Side-chain swaps in a nanobody against a cupin domain protein

The target is a cupin domain-containing protein from Actinomycetes, with this sequence: MAGTHKKPEELDTELTGGIKSGGEEWGEFTVRYVEVPAGTDVTPLLKGMPGDLCQCPHWGLMLKGEMWQRYADGSEMVTREGELFYWPPGHTGINHVDATFIEFSPTTDLRPVIEHMARLLE

The starting nanobody, numbered sequentially along its chain, is: QVQLQESGGGLVQPGGSLRLSCAASGFTFSRYVFRWYRQAPGEEREFVAFIWGGDGSTNYADSVKGRFTISRDNGKNTLYLQMNSLKPEDTAVYFCVASGVRVPESWGQGTQVTVSS

Predicted structure:
């Protein structure tokens, strides 16, 4: 596959539960542009996944706002505007303000999570 | 198409309570995520509360946690926001919003809440 480059907003996006996200497969990774409206908690949408959590690791850049990641041991991290991030497996996501980020994830780990969340809102 | 109408706003003294209602029509609650937002004059909208129509899981802004409760009545297709221990800072127009899959969000018209200091 030849190299590619796009502005984040050029990625095709869909709405799911108010989350606007779009992505493409670049090699073994999927790159996503994600807009999450304030007050989103994805925890209930992960029920039924292993551990009822997202086991897909994410790498990325927070463009606007902030996201909270929570882990099974009760630990939390907050990723703020302008920060690069690594969200290891075993997390859920919540935000208190509108958030926008770019995310890179292994496609084979990401696809089941995205399909699971979409199925629960069908 | 989801249609939403808020009601229950009004004038209340500090420390008082109000219950907002958001009547919904044209859909099944389990397919949607619902949020309350509020907006004071000259300010951007602020998140208040969230509920997932599926299992009823909720989330709240820190500023209202412990004072406000979002809930639903499936039999009446109605979303509620119980607001207790109201403060002047809670004065705003309150909007309910429904979000589904691959459809535009549906917004209510808003209802005014005024907490006199």
């Amino acid at each position: 596959m030849a190299g590619t480059h796009k502005k984040p907003e050029e990625l095709d996006t869909e709405l799911t539960g108010g989350i606007k996200s779009g992505g493409e497969e670049w090699g073994e990774f999927t790159v996503r542009y994600v807009e999450v409206p304030a007050g989103t908690d994805v925890t209930p949408l992960l029920k039924g996944m292993p551990g009822d959590l997202c086991q897909c690791p994410h790498w990325g850049l927070m463009l606007k706002g902030e996201m909270w990641q929570r882990y099974a041991d009760g630990s939390e991290m907050v990723t703020r505007e302008g920060e690069l991030f690594y969200w290891p497996p075993g997390h859920t996501g919540i935000n208190h303000v509108d958030a926008t980020f770019i995310e890179f994830s292994p496609t084979t780990d990401l696809r089941p999570v995205i399909e699971h969340m979409a199925r629960l809102l069908e | 198409q989801v249609q939403l109408q808020e009601s229950g706003g009004g004038l209340v003294q500090p420390g008082g309570s109000l219950r907002l209602s958001c009547a919904a029509s044209g859909f099944t609650f389990s397919r949607y995520v619902f949020r309350w937002y509020r907006q004071a004059p000259g300010e951007e909208r602020e998140f208040v509360a969230f509920i997932w129509g599926g299992d009823g899981s909720t989330n709240y802004a820190d500023s209202v946690k412990g004072r406000f409760t979002i809930s639903r009545d499936n039999g009446k297709n109605t979303l509620y926001l119980q607001m207790n221990s109201l403060k002047p800072e809670d004065t705003a127009v309150y909007f309910c919003v429904a979000s589904g899959v691959r459809v535009p969000e549906s917004w209510g018209q808003g209802t005014q809440v005024t907490v006199s200091s």

Every structure and every effect on binding here comes from computation, not from laboratory measurement.

Once R31D is made, the binder is predicted to grip the target more loosely than the starting design, our first baseline. R31, in CDR1, rests against the target's E122. With aspartate, the model finds no reliable binding arrangement, perhaps because two negative charges now face each other.

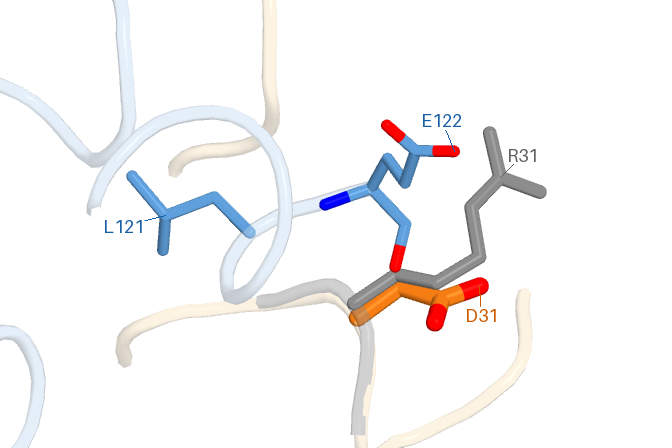
R31D beside target L121 and E122, with the old side chain gray, the new one orange and target residues blue. Only one of the repeated predictions is pictured each time, with dashes for its possible hydrogen bonds; only those that persist from model to model count as bonds in the text.

Predicted affinity after R35Y+G100N stands below the baseline's. R35, in CDR1, hydrogen bonds to target T40 and the G17 backbone and touches P37, while G100, in CDR3, bonds backbone to backbone with G17. The variant has no trustworthy placement, and either swap could be responsible.

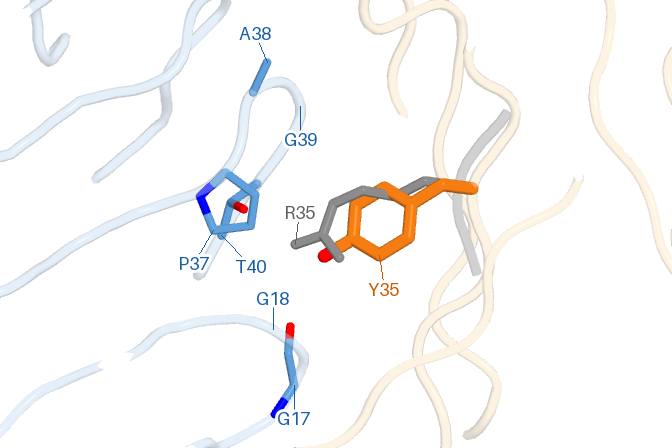
R35Y laid onto the earlier pose, with target G17, G18, P37, A38, G39 and T40.

For R31K+W52F, the model expects binding to rise sharply. K31 keeps the contact with target E122, adds a hydrogen bond to its backbone and reaches L121. In CDR2, the smaller F52 lets go of target L120 but still covers the nonpolar P44, L45 and L121. The binder's Y37, F50 and N59 also gain contacts. We cannot divide the credit, and both swaps enter the baseline.

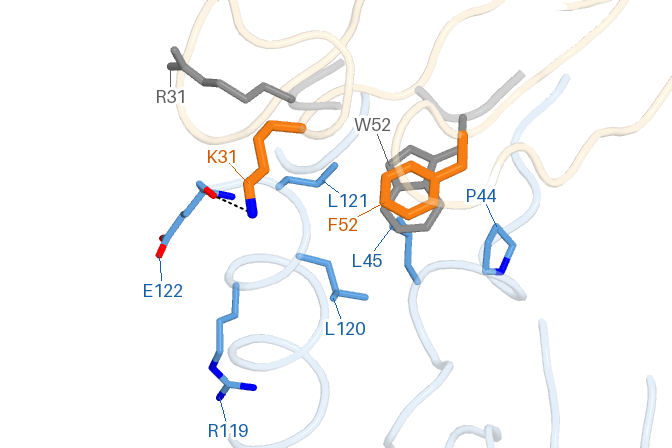
R31K+W52F with target P44, L45, R119, L120, L121 and E122.

Introduce T28I and what you get is essentially no shift in predicted binding. Neither side chain at this CDR1 position keeps in touch with the target, so the added nonpolar surface presumably has nothing to meet. We keep T28.

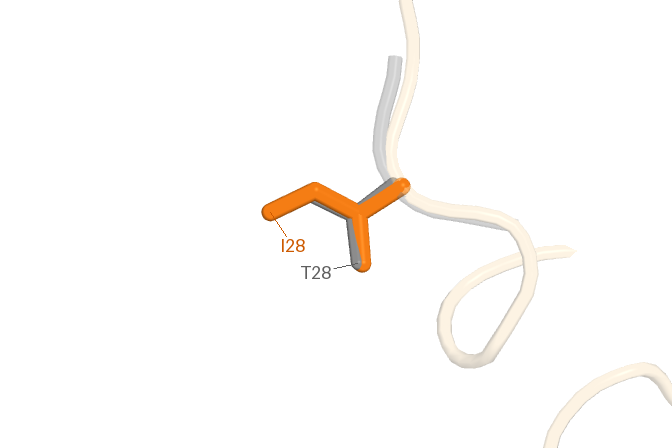
T28I, with no target residue close enough to draw.

With K31N+D55E, predicted affinity is diminished versus the baseline. N31 still lies against target L121 and E122 but lacks the backbone hydrogen bond. In CDR2, D55 has a salt bridge to target K47, whereas the longer E55 only grazes K47 and P44. Two polar links go at once, and either loss could matter.

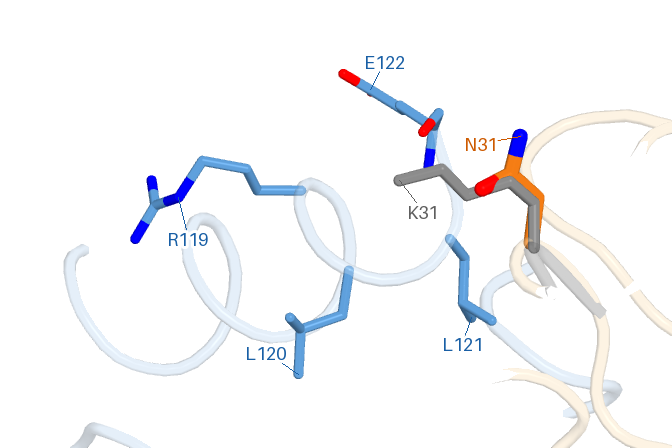
K31N with target R119, L120, L121 and E122.

In our calculations, G100S is predicted to weaken binding. Serine keeps the backbone bond to target G17 and adds a hydrogen bond to the L121 backbone, while the binder's R102 stops nestling against target E14. The loop may prefer glycine's flexibility, and an extra hydrogen bond is evidently no guarantee of a gain.

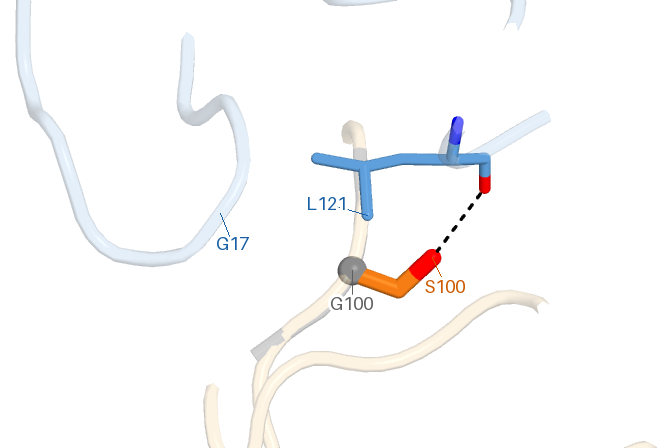
G100S with target G17 and L121.

Once K31M is made, the binder is expected to hold the target far more loosely than the baseline does. Methionine still touches target L121 and E122, but the backbone hydrogen bond disappears, as does the contact of the binder's V101 with E122. Since the two side chains have similar reach, lysine's charged tip is probably what counts at this acidic end of the target.

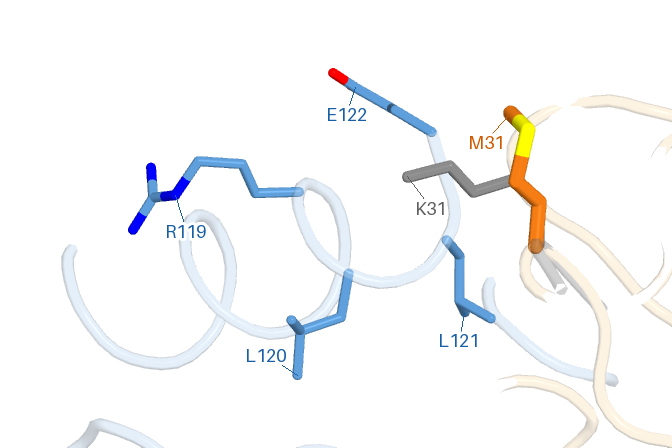
K31M with target R119, L120, L121 and E122.

Modelled affinity after S30Y falls short of the baseline's. S30, in CDR1, just brushes target L120, and tyrosine makes no lasting contact at all. So small a change in contacts does not really explain the drop.

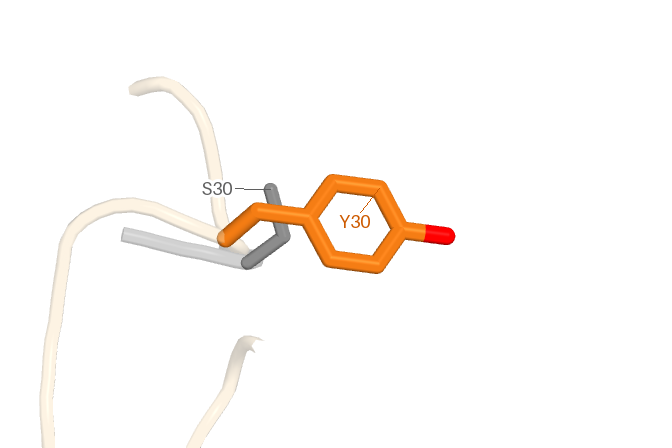
S30Y, with no target residue near enough to show.

For V33W, the model expects binding to fall. V33, in CDR1, touches only target G17, and tryptophan extends to I19, L45 and L121. The binder's R35 and F47 gain contacts too, but its K31, V101 and R102 lose their packing against target L121, E122 and E14, respectively. The double ring may make room for itself at its neighbors' expense.

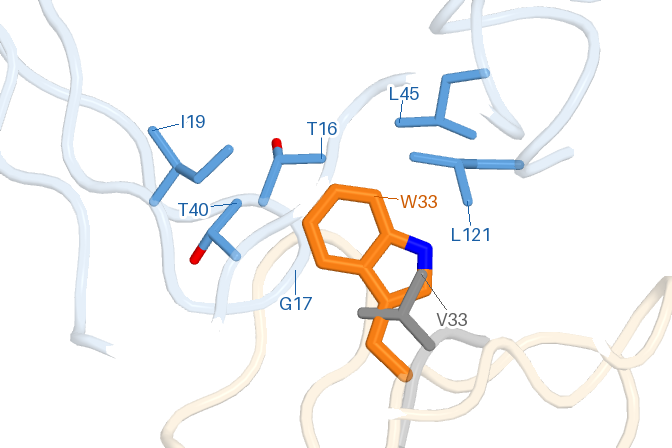
V33W with target T16, G17, I19, T40, L45 and L121.

Introduce R35K and you get a predicted decline in binding. In the baseline, R35 hydrogen bonds to target T40 and the backbones of G17 and G39. Lysine keeps only the T40 bond, and the binder's Y37 and R102 lose some packing, though N59 reaches target I94. Charge alone seems insufficient: arginine's broad head can serve several partners at once.

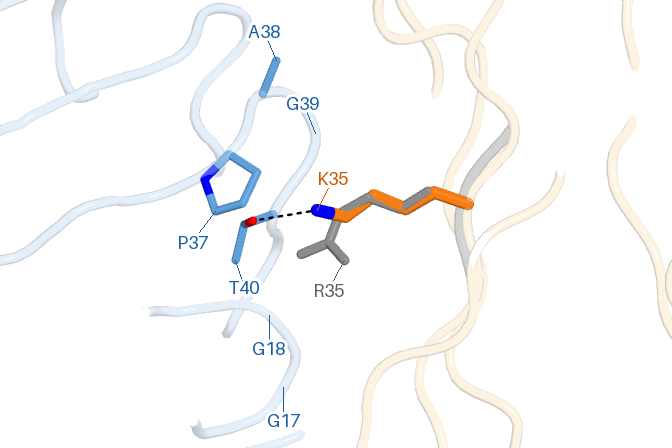
R35K with target G17, G18, P37, A38, G39 and T40.

With F52L, predicted affinity is greatly diminished. Phenylalanine spans target P44, L45 and L121, and with leucine no dependable complex emerges. Leucine is nonpolar too, so this patch probably needs the reach and flat face of a ring.

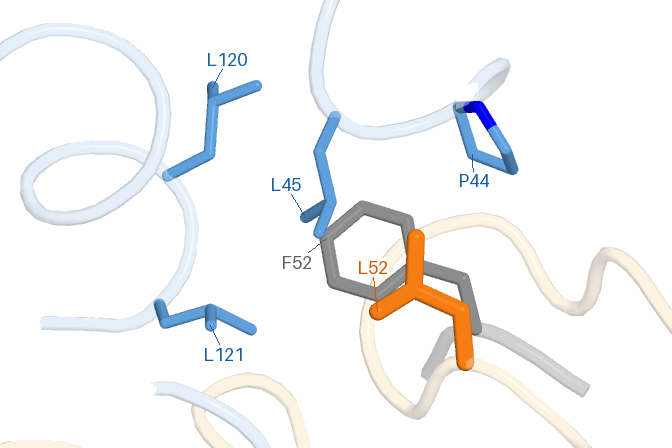
F52L with target P44, L45, L120 and L121.

Our calculations predict that F52N weakens binding severely. Again the model cannot place the binder with confidence. A small polar amide is presumably a poor partner for the target's proline and leucines, so F52 stays.

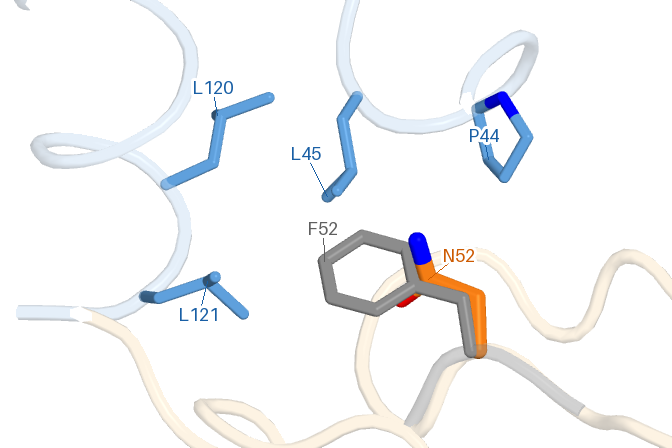
F52N laid onto the earlier pose, with target P44, L45, L120 and L121.

Once V101L is made, the binder is predicted to grip more tightly than the baseline does. V101, in CDR3, lies against target A118, L121 and E122. Leucine keeps all three and stretches to T16, linking the target's helix to a strand. That fuller fit apparently outweighs the loss of a salt bridge from the binder's R102 to target E122. L101 joins the baseline.

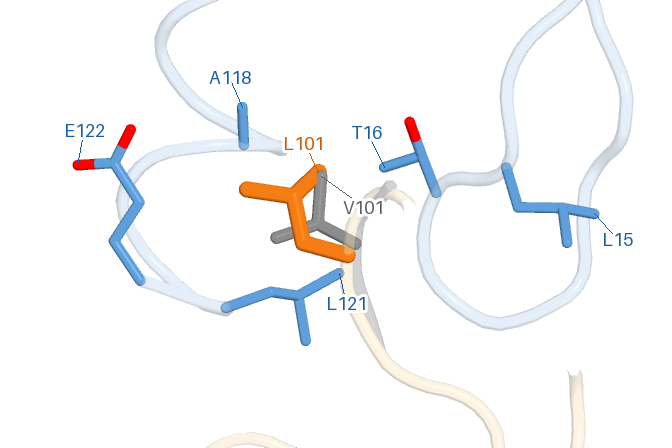
V101L with target L15, T16, A118, L121 and E122.

Computed affinity after S99L stands far below the baseline's. S99, in CDR3, sits against target G17, and leucine leaves no credible binding arrangement. The backbones come close together here, so a bulky branched side chain may simply not fit.

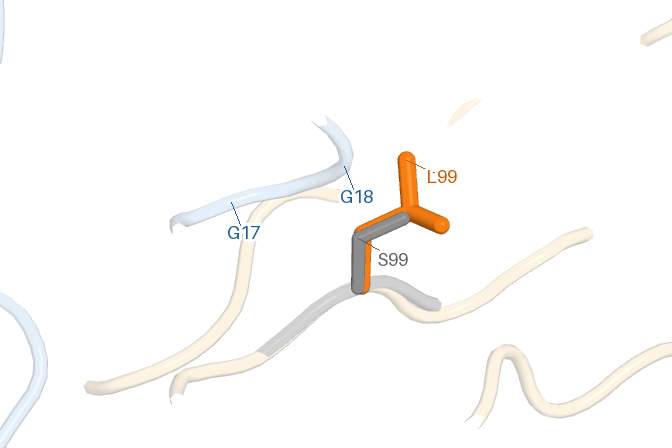
S99L with target G17 and G18.

For F52W+S99N, the model expects binding to drop. W52 regains target L120, and N99 touches G18 as well as G17. Both larger residues add contacts, so the contacts do not account for the result. Crowding is possible, but we cannot pin it on either swap.

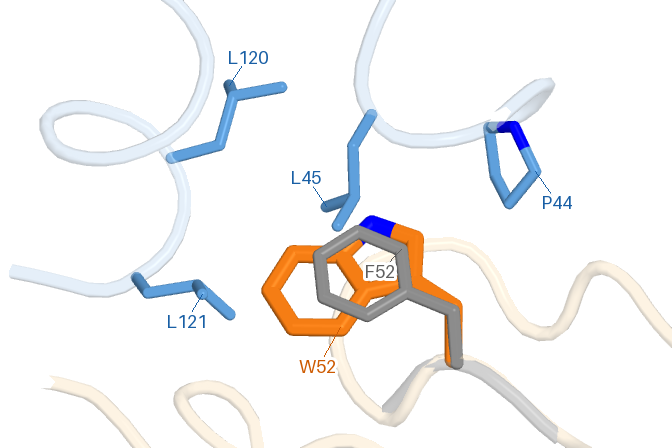
F52W with target P44, L45, L120 and L121.

Introduce V33F and what you get is a predicted improvement in binding. Phenylalanine keeps target G17 and reaches L45. The binder's F47 and N59 pick up target H96 and its E105 meets G18, while F50 gives up P44. Unlike tryptophan, the single ring leaves the packing of the binder's K31 and L101 intact, which suggests a better size, although tryptophan was tried before V101L. F33 is carried forward.

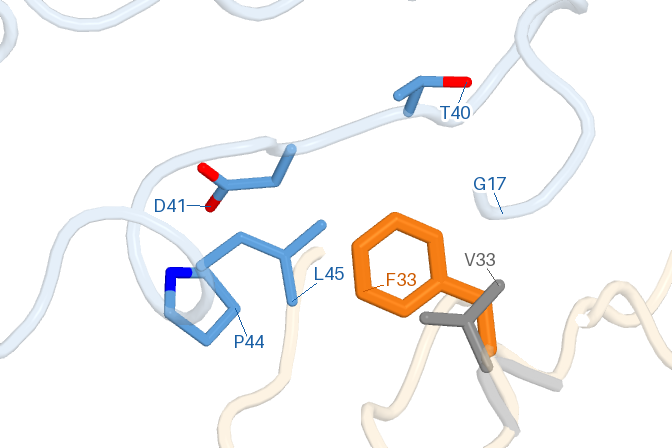
V33F with target G17, T40, D41, P44 and L45.

With R35D, predicted affinity is drastically diminished, and no convincing complex forms. Arginine donates hydrogen bonds to target G17, G39 and T40. Aspartate is short, negative and a hydrogen bond acceptor, so it probably cannot stand in for that role.

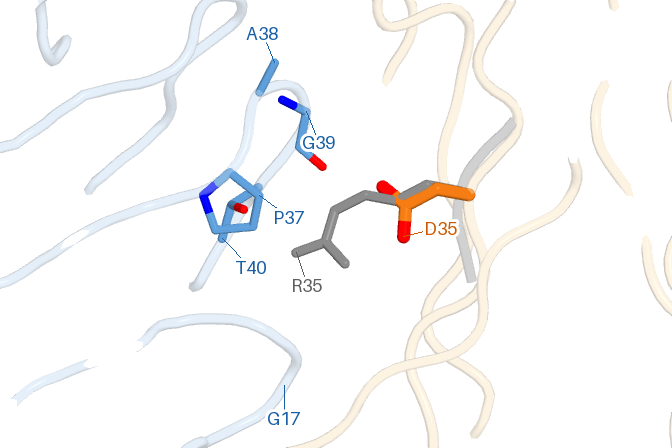
R35D laid onto the earlier pose, with target G17, P37, A38, G39 and T40.

In our calculations, F52W+G53A is predicted to weaken binding greatly. W52 again adds target L120, while position 53, also in CDR2, has no steady contact as glycine or alanine. The binder's F50 and N59 both lose their hold on target D41. The larger ring or the stiffer backbone might shift the loop, but this design cannot tell us which.

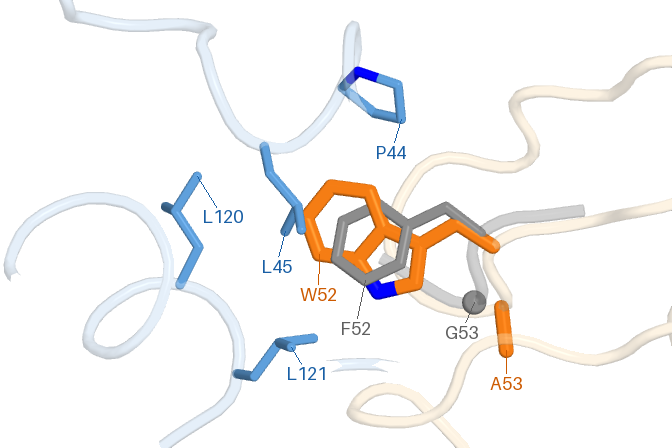
F52W+G53A with target P44, L45, L120 and L121.

The best design overall carries R31K+V33F+W52F+V101L. It has a confidently modelled interface and is predicted to bind far better than the start. Its sequence is: QVQLQESGGGLVQPGGSLRLSCAASGFTFSKYFFRWYRQAPGEEREFVAFIFGGDGSTNYADSVKGRFTISRDNGKNTLYLQMNSLKPEDTAVYFCVASGLRVPESWGQGTQVTVSS

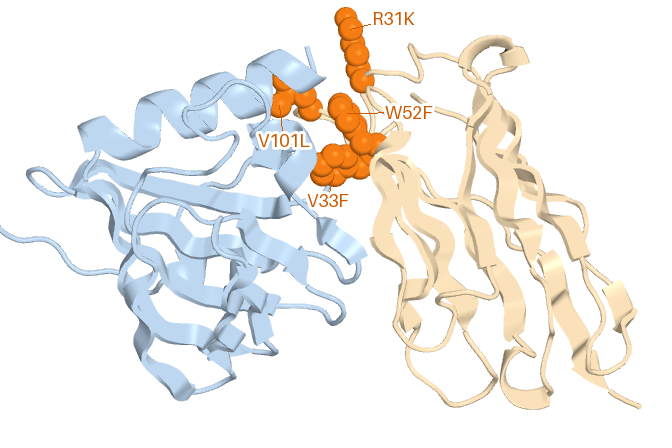
The final complex, with the target pale blue, the binder pale orange and the side chains that differ from the start as orange spheres.

So what does this target want? Around its G17, the predictions favor a close approach to the backbone. The binder's R35 supplies hydrogen bonds to target G17, G39 and T40, with a small serine at binder position 99 and glycine at 100. Beside them, the binder's R102 bonds to the target's L15 backbone and forms a salt bridge with E14.

On the target's helices, the predictions favor nonpolar side chains of the right size: phenylalanine at binder position 52 over P44, L45 and L121, phenylalanine at 33 between G17 and L45, and leucine at 101 between T16 and the final helix. At target E122, they favor lysine at binder position 31. Supporting contacts, never swapped directly, come from the binder's Y37, F47, F50 and N59 along target A38 to D41 and H96, and from a salt bridge between binder R45 and target D98.

The predictions argue against replacing the binder's R35, putting an acidic or neutral residue at 31, dropping the ring at 52, or enlarging 99 or 100. Tryptophan at 33 also fares poorly, as it does at 52, though there it is never changed alone. Added bulk at the peripheral positions 28 and 30 brings no predicted gain. Throughout, a new contact tends to pay when it leaves the surrounding fit largely intact.